# Pairing a minibinder with the edge of a methyltransferase sheet

The edge of a β-sheet poses two chemical problems. Its backbone offers hydrogen bonds only to a well-aligned partner, while the side chains beside it mix nonpolar patches that favor burial with charges that need water or a counter-charge. The target here, a class I SAM-dependent methyltransferase from Streptomyces, presented such a site to a 66-residue minibinder.

Target sequence: MPGLRLFHADAVDHLGREEPYDVIYSVSAVHFFDPNRLFPALADRLVPGGRLYFTVLHTNSEGRAPSSTPTPRPELLHLAGGGTLTLHMWVLTPDLWESLLDQHGLEVRDVTALDAPQETNRASYRLFEARRPHN

Starting binder: MSDEELSKEIKKIVIETLKKIIKLIEEGKEVDEKEISEESAKKLRDIGIDVSASFYLIFLANLRKN

The predicted pose of the binder on its target:
């Protein structure tokens, strides 16, 4: 078993090799992928009428607003043990997420705002429910 | 189970999983993707959704035919 860390291209390529599914869901992962690569791969792996659920970061722990431009930005992740790691993430407005999903044939059915942040942690999230249309 | 009821159950599991990840991050703990994936897959199976594969916290699944 390779213990390889998945890259965006590797994960997307993996999706393209599988039989279609009724449900795809993802938690706290979609914002690490280029949506113009991820969403067509997800759409291709869903049956007609298949369902997609995922969460994305909306504001970071400092309360920084999402971008209306579909480009990644650096975000700091604080590691256990005191180090930091810079990760590039797509932290996008809900309207932009919906537009990107729509461009790739995934119809948004609902967007749920999750959690008011605590004073010291202003991170917030959006849960998207989308569907591949029936033929 | 109706389409709307199924959607509610799936969203509940997504939210529970997200809350666990947030708690680990707030506590400065590592997020063990394998352990979290196994827990989520079990919850999905309990409501009749059979997870065939998961990677990078993306889950590929089918409705159980009953």

All structures and outcomes were computed by comparing modelled interfaces, not measured. The binder's first helix lay across the target's sheet, and the second strand of its hairpin paired with the target's backbone at D22, V23 and Y25. A script chose the substitutions, and each design was compared with the current lead, initially the starting binder.

## Around the target's Y125 and Y25

The first design was L18Y+F59L. Binder L18, in the first helix, lay against target V27, T55 and Y125, while F59, in the second strand, met target Y25 through both packing and backbone hydrogen bonding. The pair was predicted to be severely damaging. No reliable binding arrangement emerged, so crowding by the tyrosine and loss of the phenyl ring remained only possible explanations.

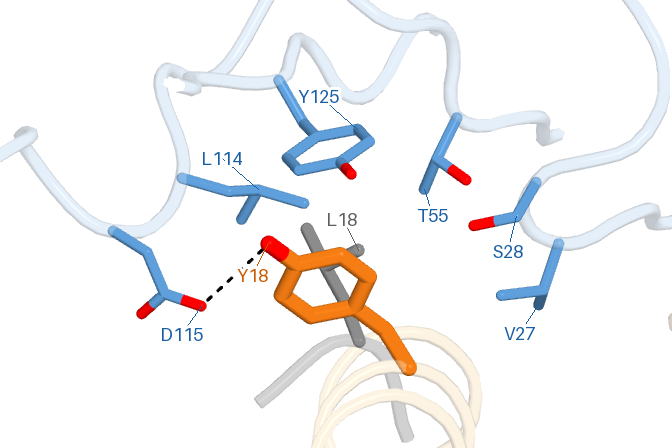
L18Y near target V27, T55, L114 and Y125, with the old side chain gray, the new one orange and target residues blue. The close-ups each come from a single predicted structure, whose polar contacts are dashed; some don't hold up in repeat predictions, and the text doesn't count them.

In E30D+S40G, the binder's loop residue E30 had only grazed target A80, and S40, in the second helix, had hydrogen-bonded to target Y25. This design came out behind in the prediction. D30 remained peripheral, and G40 hardly reached the tyrosine. Glycine lacks serine's hydroxyl and tends to loosen helices, either of which may have mattered.

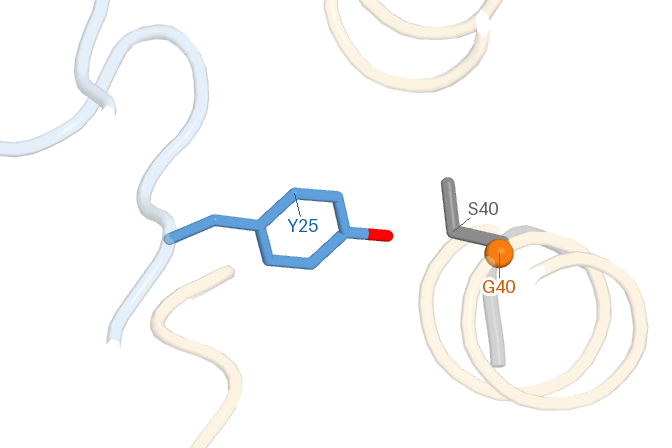
S40G beside target Y25.

## The second strand and its neighbors

I22Y+A61F altered a first-helix residue resting on target Y125 and a strand residue bonded to the backbone of target D22 and V23. The combination was predicted to be damaging. Binder Y22 kept the packing and added a hydrogen bond to target N121, but F61 found no lasting contact, and the binder moved, losing the bond from S40 to target Y25. The bulky ring may have disrupted strand pairing.

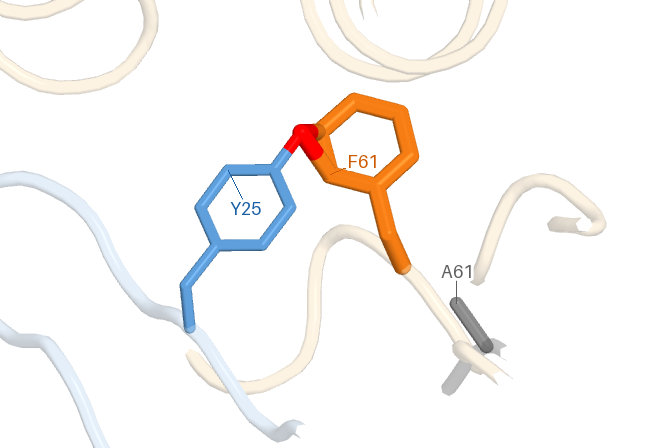
A61F and target Y25, with the old binder superimposed on the new pose.

Binder Y56, in the hairpin loop, and I58, in the second strand, both leaned on target F33 before the substitutions Y56L+I58T. The prediction put this design behind the current lead. L56 merely brushed target F7 and A29, while T58 hydrogen-bonded to target S26 in a displaced binder. That polar contact apparently did not repay the lost cover over F33.

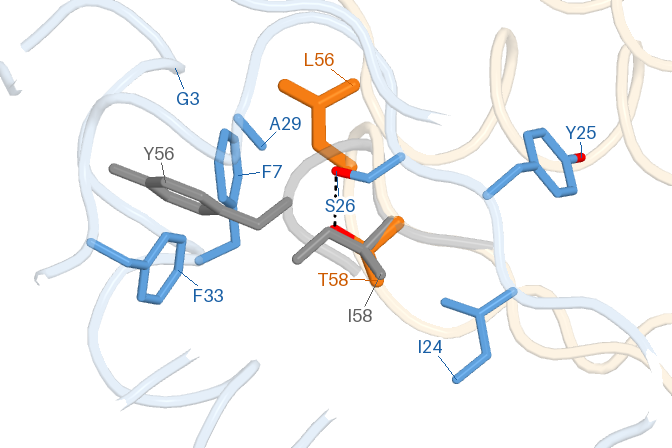
Y56L+I58T among target F7, S26, A29 and F33.

L60I+A61T placed β-branched side chains in the second strand, where binder L60 had nestled against target L15, Y21 and I24 and A61 had paired with the target's backbone. It came out behind in the prediction. Neither new residue held a contact, and binder N62 lost its hold on target Y21 and D22 as the binder moved. Branching close to the backbone may have hindered the strands' approach.

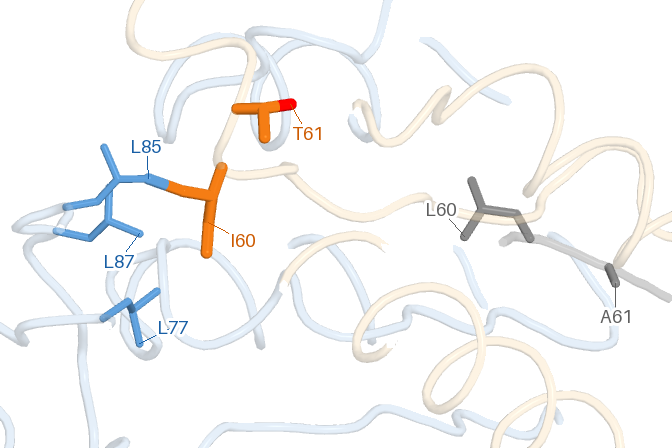
L60I+A61T with target L77, L85 and L87, the old binder overlaid on the new pose.

## The first helix and its supporting elements

V14I+E26D changed two first-helix residues: V14, which touched target Y25 and L127, and E26, which hydrogen-bonded to target N121. The design came out far ahead in the prediction and became the current lead. I14 additionally reached target Y53, and the shorter D26 kept its hydrogen bond while also fitting against N121, although binder I10 lost contact with target V23. Closer packing at either position could explain the gain.

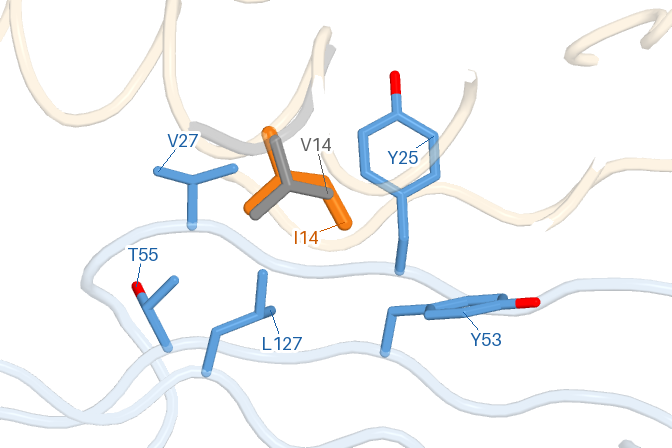
V14I among target Y25, V27, Y53 and L127.

E33V+V51R involved the binder's second helix, where E33 skimmed target M1, and its first strand, where V51 skimmed target Y25. These substitutions were predicted to be damaging. The binder docked differently, with V33 against target F7. Binder R51 hydrogen-bonded to the backbone of target E19 and P20 and paired with D22 and V23, previously the partners of binder A61. The new contacts seemingly belonged to a less favorable arrangement.

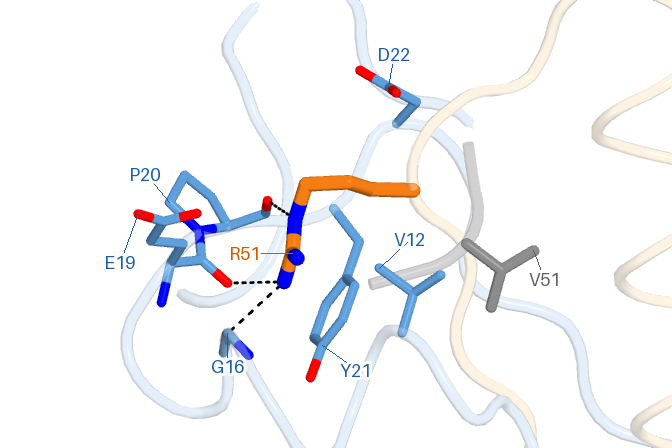
V51R near target E19, P20, Y21 and D22, with the old binder superimposed on the new pose.

## The face of the first helix

In L6M+K11N, binder L6 had rested on target R51. Binder K11 had lain along target Y53, L127 and E129 and formed salt bridges with D110 and E129. The prediction placed this design far behind, with no dependable docking geometry. Asparagine has neither lysine's reach nor its charge, making lost salt bridges a plausible cause, although M6 may have contributed.

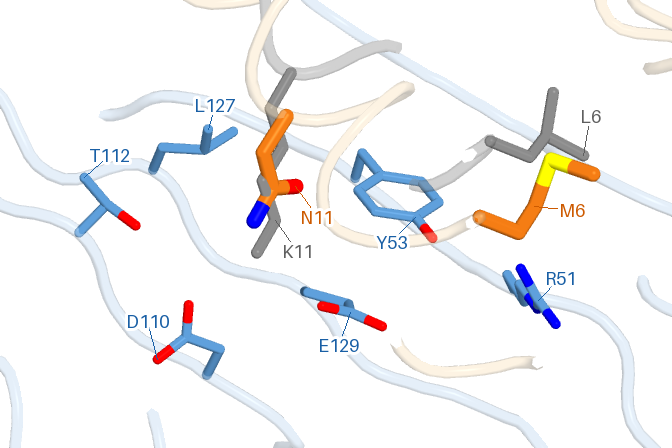
L6M+K11N with target R51, Y53, D110, L127 and E129.

L6N+I10R replaced the binder's nonpolar contacts with target R51 and Y53, respectively. It was predicted to be strongly damaging. Again the model could not place the binder with confidence. Polar groups are costly to bury, and the new arginine might also have been repelled by target R51.

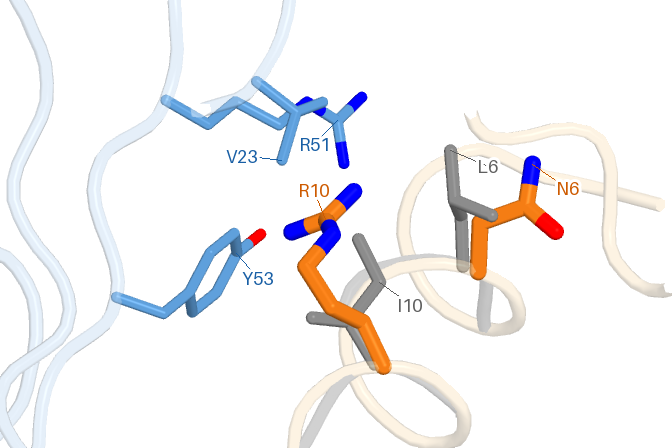
L6N+I10R near target V23, R51 and Y53, with the variant overlaid on the earlier design's pose.

The middle of the helix changed in I14L+I15T. Binder I14 had contacted target Y25, Y53 and L127, and I15 had covered target L114 and L127. This pair came out far behind in the prediction. L14 traded target L127 for V27, T15 scarcely reached either leucine, and the binder slid, losing contacts with target Y21 and D22. Uncovering the leucine patch was a likely cause.

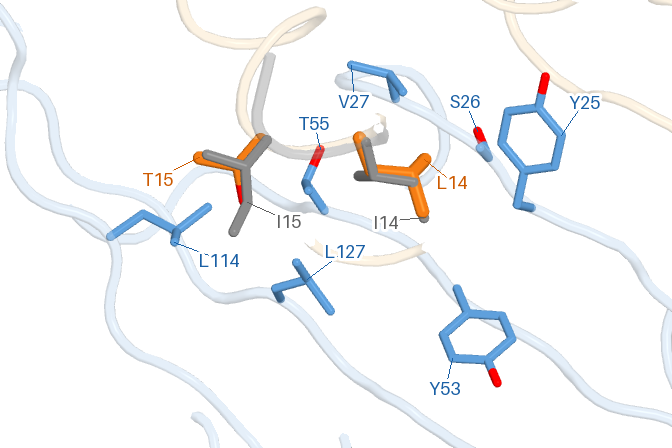
I14L+I15T beside target Y25, V27, Y53, L114 and L127.

I14M+F59K revisited binder I14, with those same contacts, and F59, the strand partner of target Y25. Predicted to be advantageous, it became the current lead. M14 kept the old contacts and added target V27 and F54, while binder I10 and I13 also reached target Y25. K59 preserved both the backbone bond and the packing, presumably using its hydrocarbon stem, so an aromatic ring was not required there. Broader nonpolar contact may have outweighed the loss of hydrogen bonds from binder S40 to target Y25 and from binder L57 to target V27.

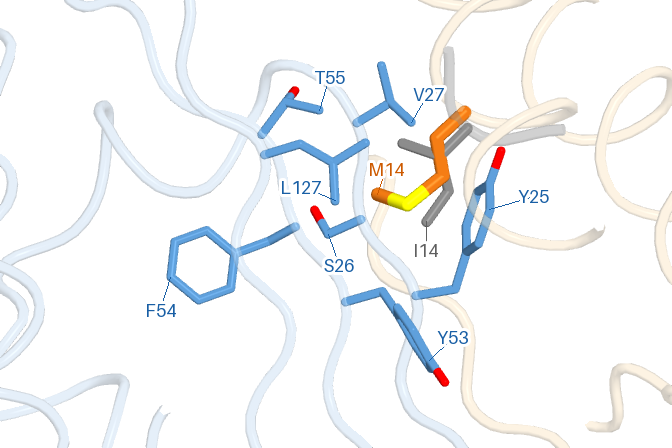
I14M among target Y25, V27, Y53, F54 and L127.

## The hairpin

In L60I+A61G, binder L60 had been touching target L15, E18, Y21 and I24, and A61 had been bonding to target D22 and V23. The design fell behind in the prediction. G61 kept the backbone bonds, and I60 kept every partner except E18. Binder F55 lost target A11 and L15, but other contacts appeared, so the contacts gave no clear explanation. Glycine's flexibility may have destabilized the strand.

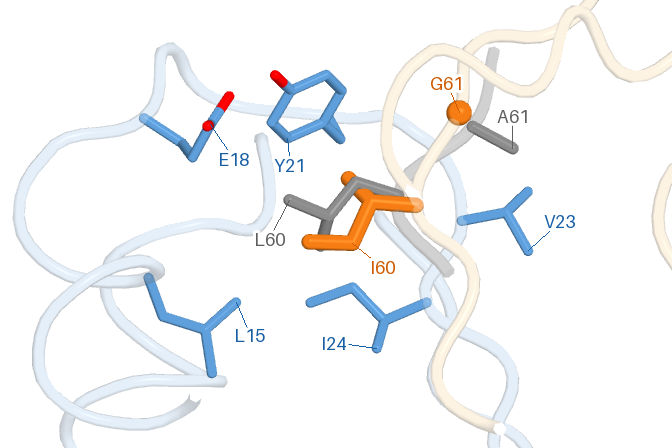
L60I+A61G beside target L15, E18, Y21, V23 and I24.

Y56W+I58Y enlarged binder Y56, then against target F7, A11 and F33, and I58, also against F33. The larger rings were predicted to be highly damaging. W56 touched target F7, D10 and A11 but left F33, Y58 had no stable partner, and the binder shifted. Together they may have been too bulky for this surface.

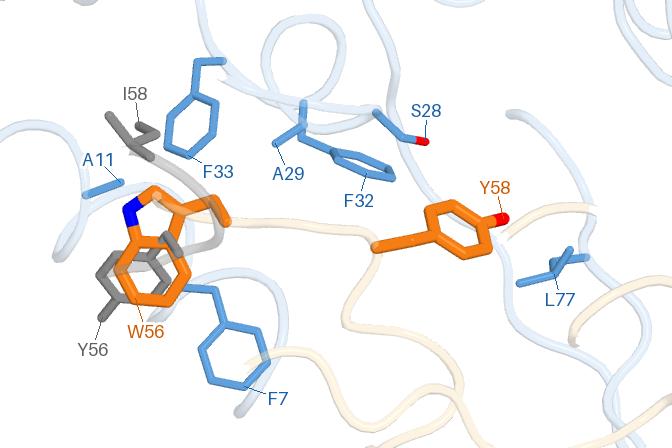
Y56W+I58Y near target F7, A11, F32 and F33.

## Where the helices and strands meet the sheet

M14V+L44M shortened binder M14, which spanned target Y25, V27, Y53, F54 and L127, and replaced L44, a second-helix contact with target Y25. The design came out ahead in the prediction and became the current lead. V14 retained only target Y25, V27 and L127, and M44 stayed on Y25. Binder S40 regained its hydrogen bond to that tyrosine, I10 moved from it back to target V23, and I13 lost touch with it. The gain may have reflected a better collective fit around Y25, since position 14 itself made less contact.

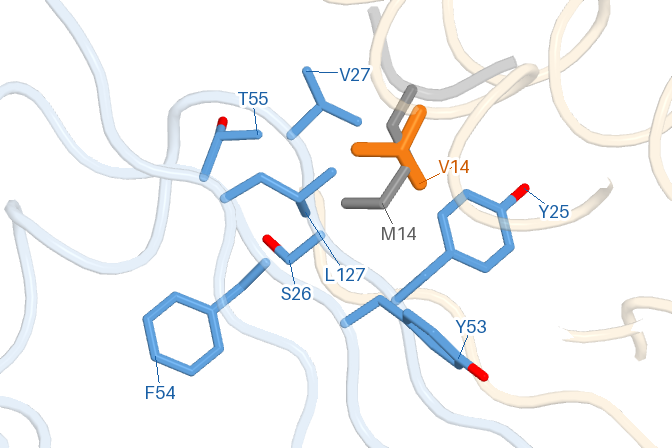
M14V among target Y25, V27, Y53, F54 and L127.

A53F+L60K changed both strands. Binder A53 had lightly touched target Y21, while L60 sat against target L15, Y21 and I24. The prediction left this design far behind. Binder F53 took over that patch and paired with the backbone of target V23 and Y25, while K60 only grazed target L6. This suggested that the first strand had displaced the second, perhaps because a charged residue suited the nonpolar patch poorly.

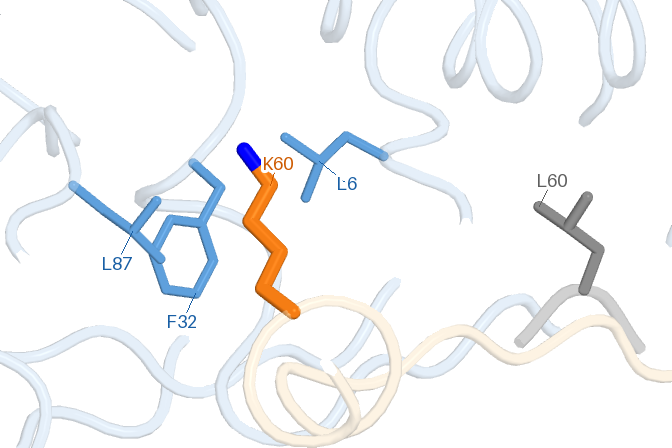
L60K with target L6, F32 and L87, the old binder superimposed on the new pose.

In D3E+L60I, binder D3, near the start of the first helix, had formed salt bridges with target R51 and R131 and a backbone hydrogen bond to R51. Binder L60 had occupied its usual patch. The pair was predicted to be very damaging. E3 kept only the bridge to target R131, and I60 had no persistent contact. A misplaced carboxylate, a poorer strand fit or both could have been responsible.

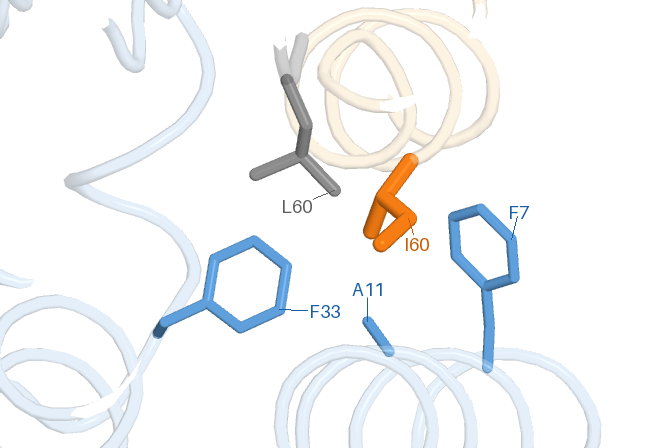
L60I with target F7, A11 and F33, the old binder overlaid on the new pose.

## What the predictions favor at this site

The best design overall was the lead produced by M14V+L44M. It differed from the start by E26D+L44M+F59K, position 14 having returned to valine. It came out far ahead of the starting binder in the prediction, with a confidently modelled interface.

Final binder: MSDEELSKEIKKIVIETLKKIIKLIDEGKEVDEKEISEESAKKMRDIGIDVSASFYLIKLANLRKN

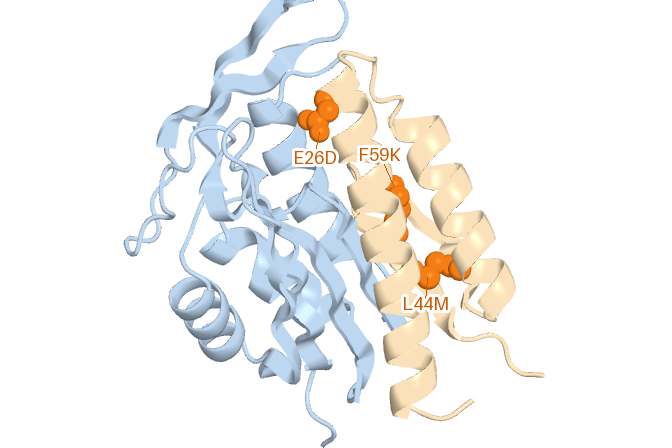
The final complex, with the target pale blue, the binder pale orange and side chains that differ from the start as orange spheres.

Substitutions always came in pairs, so individual preferences remained inferences. Along the binder's first helix, the predictions favored nonpolar residues at 6, 10, 14, 15 and 18, with valine, isoleucine and methionine each serving at 14 in a lead. They also favored D3 facing the target's R51 and R131, K11 facing its D110 and E129, and a short hydrogen-bonding aspartate at 26 beside its N121.

Around target Y25, the favored binder combination was a hydroxyl at 40, methionine at 44 and lysine at 59. In the hairpin, it was Y56 and I58 against the target's aromatic patch, leucine at 60 against its L15, Y21 and I24, and a small alanine at 61 within a strand paired through to residue 63.

The predictions disfavored designs that put polar groups on the helix's nonpolar face, removed the charge at 11, enlarged 18, 56, 58 or 61, or replaced L60, even with isoleucine. They also gave no reward to new contacts that came at the cost of the original strand pairing.